Engineer: The target is the putative Se/S carrier protein-like domain-containing protein from Clostridiaceae: MEEKYLAVFASYTHTSMLNRKLRDMKVESEIISTPSKISVGCSRSVKFNASDYNTVIQIINQNNLSCRGIFGKVTYKGYITYVFV

The starting design is a 92-residue minibinder: SLNAYVSMLRREFERLPDEDLPYFEFLVGQQIYVSEFKFRRLRRQLRRAEAAGDDPARARSLRRQMRQVRRAIRRLRRLLRRIRARKRRVAQ

This is the structural model for those sequences.
């Protein structure tokens, strides 16, 4: 299924900060438009590899980022949805 | 938090059009599946922490997390039952 996760924050400032810190650590990440089916948080989110989940959690905690959730994509019979991980 | 997210899903259900019920049933079902996996992982971590016996704060934190996830699963299962009951009424 999905090897990527999406971190959704209350603000673009926090979105940008996570992305910058991951990039500084040479951890793959990308800012993308938040899927409309995720109805929380900023219109921009950080996409990252699921294997880096613990690193992302550490950055969020160390910098008090207002994370609204980390989501994984699930595809089923033409539906695409997101689950809180 | 997961429980805050469950509260949001319940509010979304209250405003959900009938045509979206199959999609929402799938969403809630998948959320239950993922949450149950998380619960089992936390339980394994707690068993290891208790066996080692050297970090009571970690054990307490794991127990709190497990209680939160268990509560969320119960709430999601209740929501799923409501979705299914509404689907039956719409199908009549």
């Amino acid at each position: 299924m999905e090897e990527k996760y999406l971190a959704v924050f209350a603000s673009y400032t926090h979105t940008s900060m996570l992305n910058r810190k991951l990039r500084d650590m040479k951890v793959e990440s990308e800012i993308i438009s938040t899927p409309s089916k995720i109805s929380v948080g900023c219109s921009r989110s950080v996409k990252f590899n699921a294997s880096d989940y613990n690193t992302v959690i550490q950055i969020i905690n160390q910098n008090n980022l207002s994370c609204r959730g980390i989501f994984g994509k699930v595809t089923y019979k033409g539906y695409i949805t997101y689950v809180f991980v | 938090s997961l429980n805050a997210y469950v509260s949001m899903l319940r509010r979304e259900f209250e405003r959900l059009p009938d045509e979206d019920l199959p999609y929402f049933e799938f969403l809630v079902g998948q959320q239950i599946y993922v949450s149950e996996f998380k619960f089992r992982r936390l339980r394994r971590q707690l068993r290891r922490a208790e066996a080692a016996g050297d970090d009571p704060a970690r054990a307490r934190s794991l127990r709190r997390q497990m209680r939160q996830v268990r509560r969320a699963i119960r709430r999601l299962r209740r929501l799923l039952r409501r979705i299914r009951a509404r689907k039956r009424r719409v199908a009549q």

Where do they meet?

Analyst: Mostly along the target's strands. From the binder's first helix, Leu2 and Tyr5 rest on target Phe84, Tyr5 also meets Phe71, and Met8 touches Val40. From its second, Tyr23, Phe26 and Leu27 cover target Val74, Thr75, Tyr76, Tyr79 and Thr81. Binder Gln31 hydrogen-bonds to the backbone of target Phe84, and Val34 meets target Val85. All structures and binding effects here are computed, not measured.

Engineer: What does Y33L do to the binder?

Analyst: Predicted binding is essentially unchanged. Neither tyrosine nor leucine at this second-helix position keeps a contact with the target, which probably explains why the ring is dispensable. The starting design remains the incumbent, the best so far.

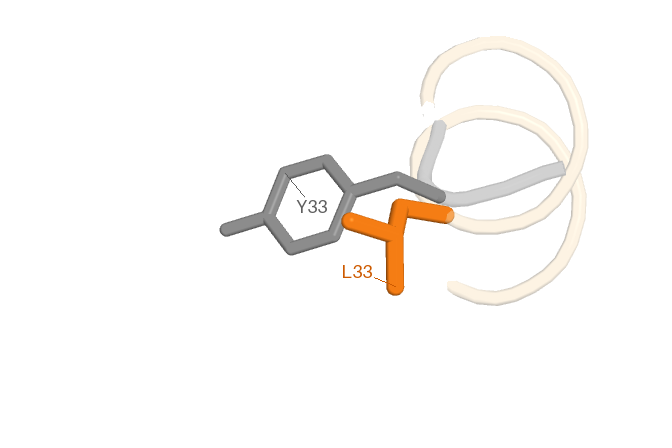
Y33L, with the old side chain gray and the new one orange; target residues, blue in close-ups, are too distant to appear here. Only one of the repeated predictions is pictured each time, with dashes for its possible hydrogen bonds; the text follows the consensus of the predictions, so the two can differ.

Engineer: What about L2A+V34K?

Analyst: That design ranks far lower and is dropped. Leu2 and Val34 give hydrophobic contact with target Phe84 and Val85, and the variant cannot be placed reliably. Shortening one side chain and charging the other could each weaken that patch.

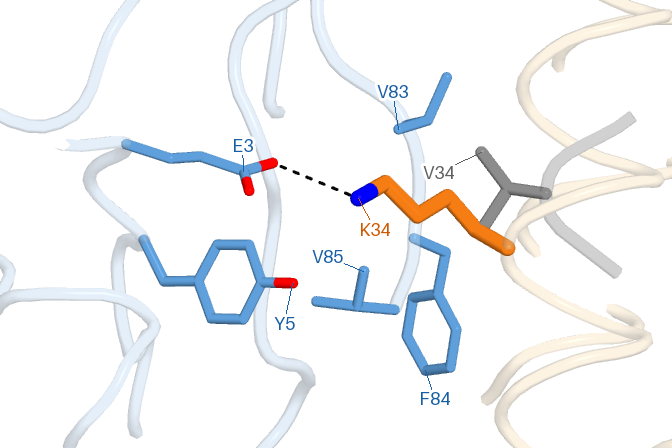
V34K, with target Val83, Phe84 and Val85 among the surrounding residues.

Engineer: And F26Y+V34W?

Analyst: Predicted binding is reduced, so the incumbent stays. Tyr26 keeps target Val74 and Tyr76 but loses Thr75, while Trp34 reaches target Val83 as well as Val85. The larger side chains may fit less comfortably, though neither can be blamed alone.

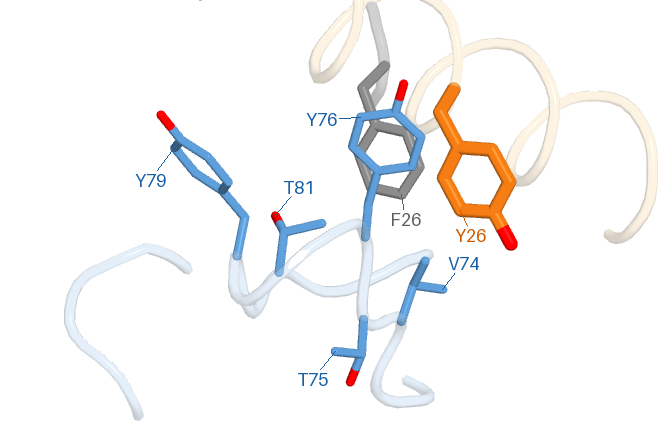
F26Y beside target Val74, Thr75 and Tyr76.

Engineer: How does F26M+L27N+K38Y fare?

Analyst: It is predicted to be strongly deleterious and is set aside. In the incumbent, Phe26 covers target Val74 through Tyr76, Leu27 rests on Thr81, and Lys38 grazes Val85. Making position 27 polar may cost useful packing, but there is no dependable bound arrangement to inspect.

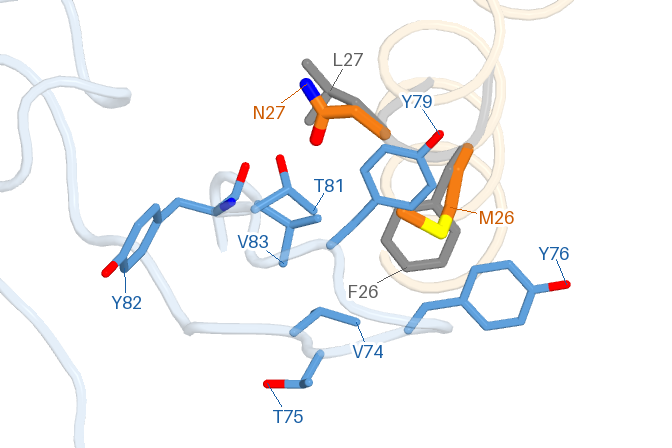
F26M+L27N laid onto the earlier design's pose, near target Val74, Tyr76 and Thr81.

Engineer: What happens with Y5V+P22W+F26N?

Analyst: It ranks far lower and is discarded. Its placement on the target is uncertain. Pro22 has no lasting contact to lose, but the other mutations remove the rings facing target Phe71 and Phe84 and the stretch around Tyr76. Lost nonpolar contact is a plausible cause.

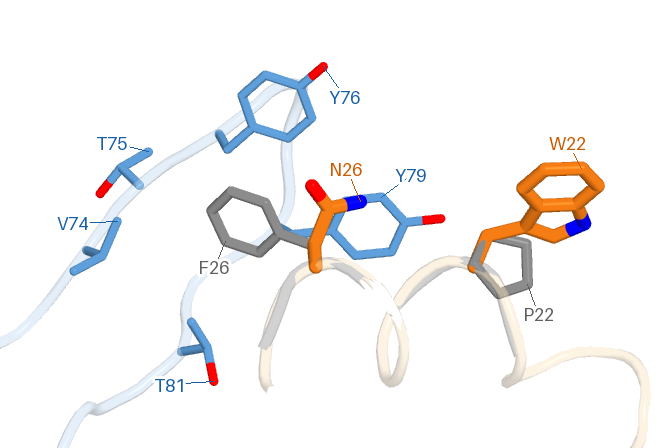
P22W+F26N laid onto the earlier design's pose, near target Val74, Tyr76 and Tyr79.

Engineer: What about M8Q+F26A?

Analyst: Predicted binding is greatly improved, and this becomes the incumbent. Gln8 touches target Val40, as methionine did. Ala26 gives up target Val74 and Thr75, keeps Tyr76 and picks up Tyr79. Binder Gln30 now reaches Tyr76 too, although binder Tyr23 loses its hydrogen bond to target Thr81. Small, helix-friendly alanine may let the second helix settle against the target's tyrosines, but the gain belongs to the pair of mutations.

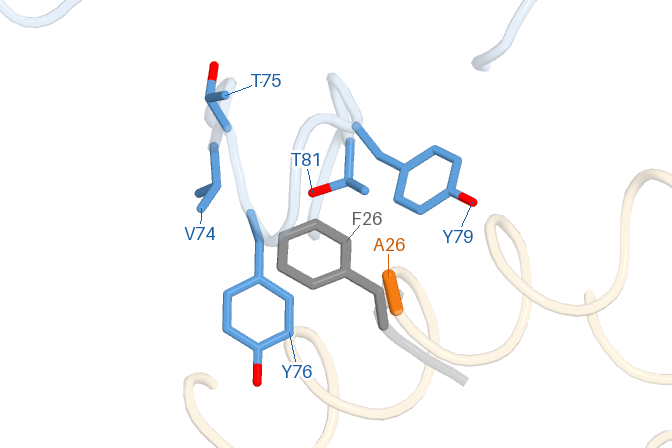
F26A with target Val74, Thr75, Tyr76 and Tyr79.

Engineer: From there, how does L27F+Q30N do?

Analyst: It ranks far lower, so neither mutation is kept. Leu27 sits on target Thr81 and Gln30 on Val74 and Tyr76, whereas the variant finds no convincing position. Phenylalanine may be too bulky, asparagine too short, or both.

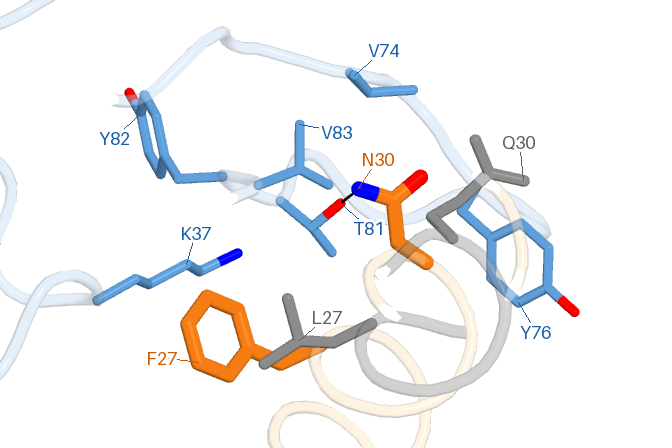
L27F+Q30N near target Val74, Tyr76 and Thr81.

Engineer: And E12D+F13Y+P22G?

Analyst: The combination is predicted to be beneficial and is carried forward. In the first helix, Glu12 only brushes the target's loop residue Ser39, while the shorter Asp12 hydrogen-bonds to it. Position 13 still has no stable contact, and position 22 still just skims target Tyr79. Binder Tyr5 also gains contact with target Val40. Better engagement of that loop may be the reason, though no mutation is isolated.

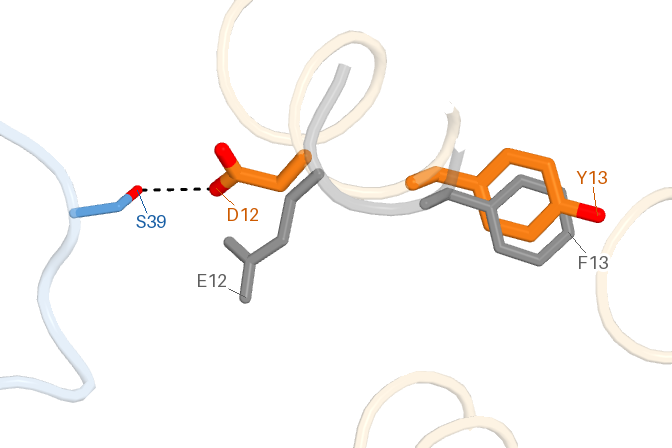
E12D+F13Y with target Ser39.

Engineer: What does L2E do?

Analyst: Predicted binding is reduced, and Leu2 stays. Glutamate still lies against target Phe84, but a carboxylate is presumably a poorer partner than leucine for a nonpolar ring.

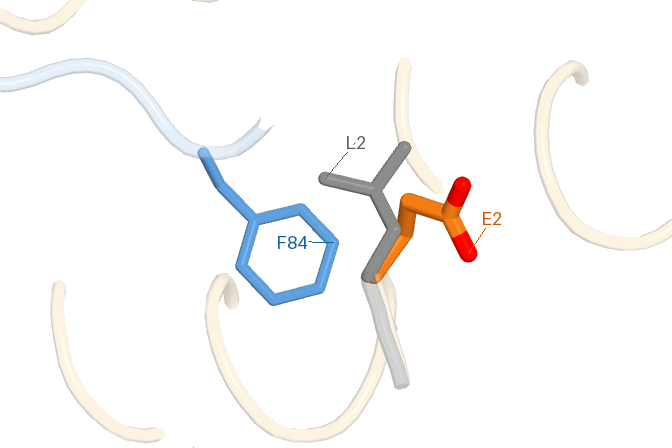
L2E beside target Phe84.

Engineer: What about S1P?

Analyst: This design ranks higher and becomes the incumbent. At the binder's N-terminus, serine hardly reaches target Phe84, whereas proline rests against it. Proline's nonpolar ring often pairs well with aromatic side chains, so it likely extends the patch formed by binder Leu2 and Tyr5.

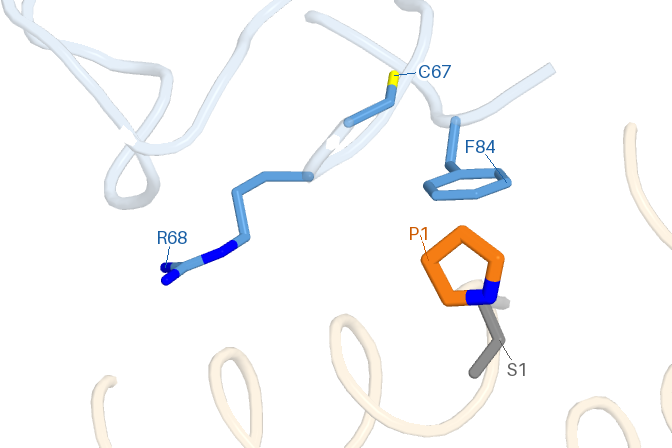
S1P with target Cys67, Arg68 and Phe84.

Engineer: How does L2I compare?

Analyst: It is predicted to be about neutral, so leucine is retained. Isoleucine keeps the hydrophobic contact with target Phe84, suggesting either shape serves. A hydrogen bond appears between binder Lys38 and the backbone of target Val85, without evident benefit.

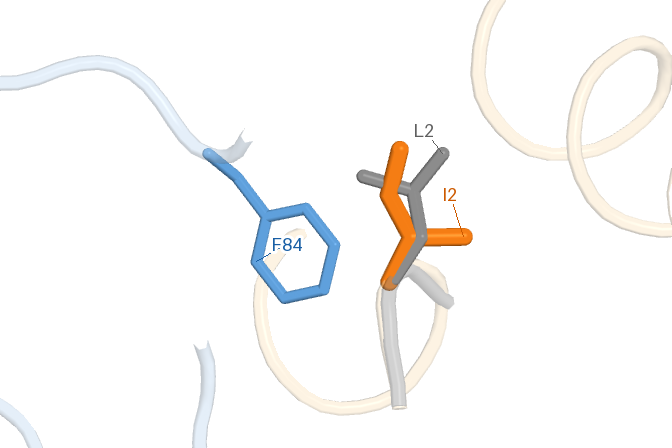
L2I next to target Phe84.

Engineer: And Q30D?

Analyst: Predicted binding is sharply reduced, and Gln30 stays. Glutamine spans target Val74 and Tyr76. Aspartate keeps Val74 and hydrogen-bonds to Thr81 but loses Tyr76, and binder Tyr5 comes away from target Val40. The new bond apparently cannot make up for shorter reach and added charge on this largely nonpolar surface.

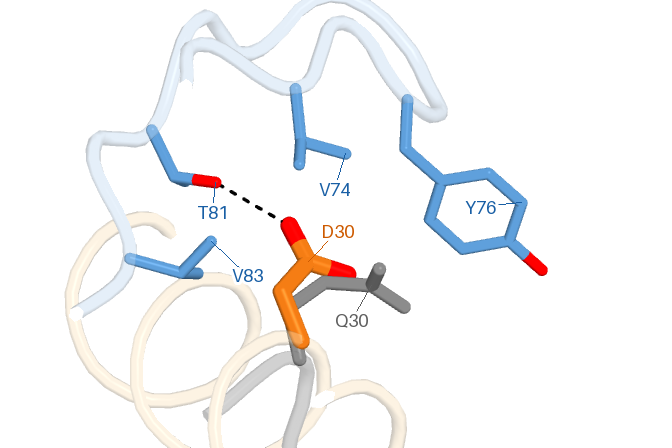
Q30D among target Val74, Tyr76, Thr81 and Val83.

Engineer: What happens with G22L+L27F+Q30M?

Analyst: It ranks far below the incumbent and is dropped. Leu22 loses glycine's faint contact with target Tyr79, Phe27 spreads from Thr81 onto Tyr82 and Val83, and Met30 keeps Val74 but not Tyr76. Binder Ala26 also leaves Tyr79, though binder Tyr23 regains its hydrogen bond to Thr81. Loosening the hold on target Tyr76 and Tyr79 may outweigh the added contacts.

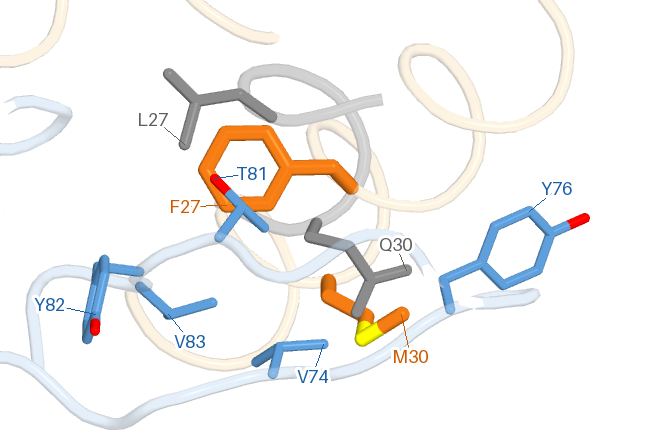
L27F+Q30M with target Val74, Tyr76, Thr81, Tyr82 and Val83.

Engineer: What does Y23E do?

Analyst: It is predicted to be deleterious, so Tyr23 remains. The tyrosine lies against target Lys37 and Tyr79. Glutamate still touches Tyr79 and forms a salt bridge with Lys37. That pairing may not repay the loss of a broad ring and the cost of stripping water from the charges.

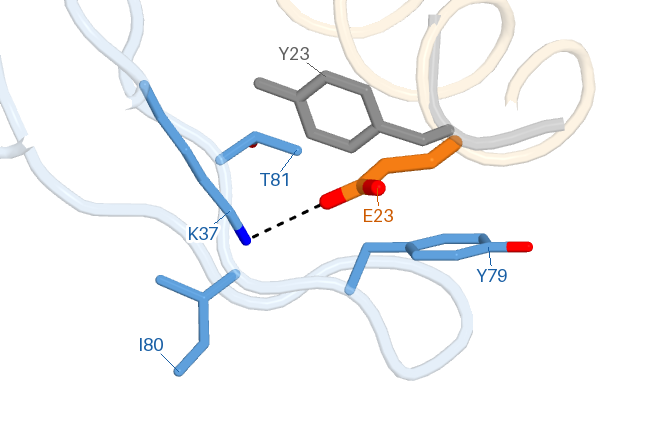
Y23E near target Lys37 and Tyr79.

Engineer: How about Y5F+Y23F+V34L?

Analyst: Predicted binding is greatly reduced, and the incumbent stands. Binder Tyr5 contacts target Val40, Phe71 and Phe84, Tyr23 contacts Lys37 and Tyr79, and Val34 contacts Val83 and Val85. The variant removes both hydroxyls and enlarges position 34, and has no reliable docked structure. The contacts do not explain so large an effect from such conservative changes.

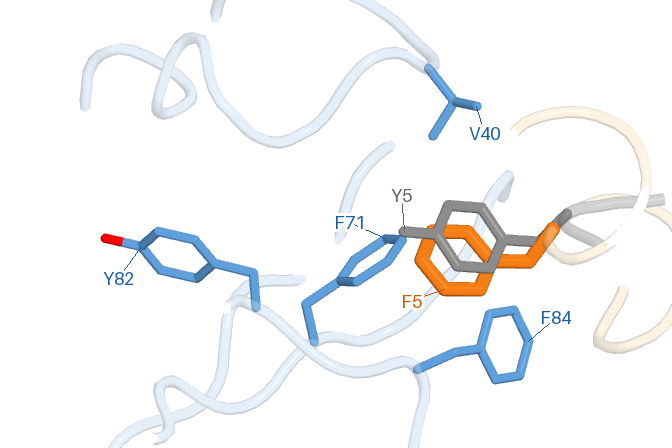
Y5F laid onto the earlier design's pose, with target Val40, Phe71, Tyr82 and Phe84.

Engineer: And Q8N+A26I?

Analyst: The design ranks lower and is not adopted. Asn8 trades glutamine's contact with target Val40 for a hydrogen bond to the Ser39 backbone. Ile26 touches target Tyr76 and Tyr79, as alanine does. The cost could lie in leaving Val40 or in fitting a larger, branched residue at 26.

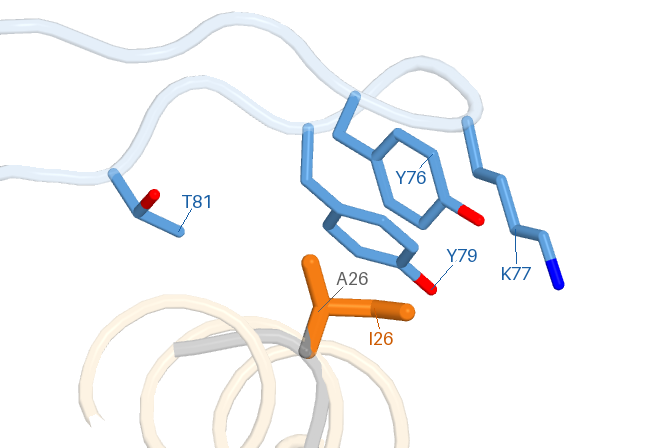
A26I beside target Tyr76 and Tyr79.

Engineer: Which design is best overall?

Analyst: The one carrying S1P+M8Q+E12D+F13Y+P22G+F26A. It ranks far higher than the start, and its interface is predicted with confidence. Its sequence is: PLNAYVSQLRRDYERLPDEDLGYFEALVGQQIYVSEFKFRRLRRQLRRAEAAGDDPARARSLRRQMRQVRRAIRRLRRLLRRIRARKRRVAQ

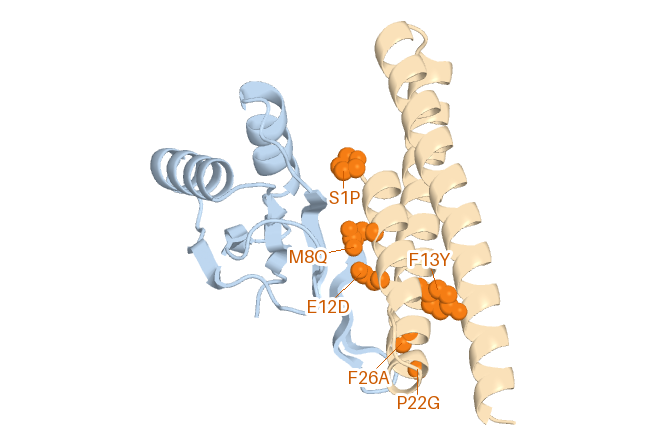
The whole final complex, with the target pale blue, the binder pale orange and the side chains that differ from the start as orange spheres.

Engineer: What does this target want from a binder?

Analyst: The predictions favor nonpolar cover for target Phe84: proline at binder position 1, leucine or isoleucine at 2, and Tyr5, which also reaches target Phe71 and Val40. At the target's loop, they favor a design with Gln8 against Val40 and Asp12 bonded to Ser39, though both arrive alongside other mutations.

On the second helix, they favor aromatic Tyr23 against target Lys37 and Tyr79, and neutral Gln30, long enough to span target Val74 and Tyr76. Small Ala26 appears to suit Tyr76 and Tyr79, while the moderately sized hydrophobic Leu27 and Val34 cover target Thr81, Val83 and Val85, but that evidence comes from combined mutations. Binder Gln31 holds the backbone of target Phe84 in both the starting and final designs and is never varied.

The predictions argue against glutamate at binder positions 2 and 23 and aspartate at 30, and more tentatively against extra bulk at 26, 27 and 34. A new hydrogen bond or salt bridge is no guarantee of better predicted binding here, especially when it replaces a side chain that already fits against the target.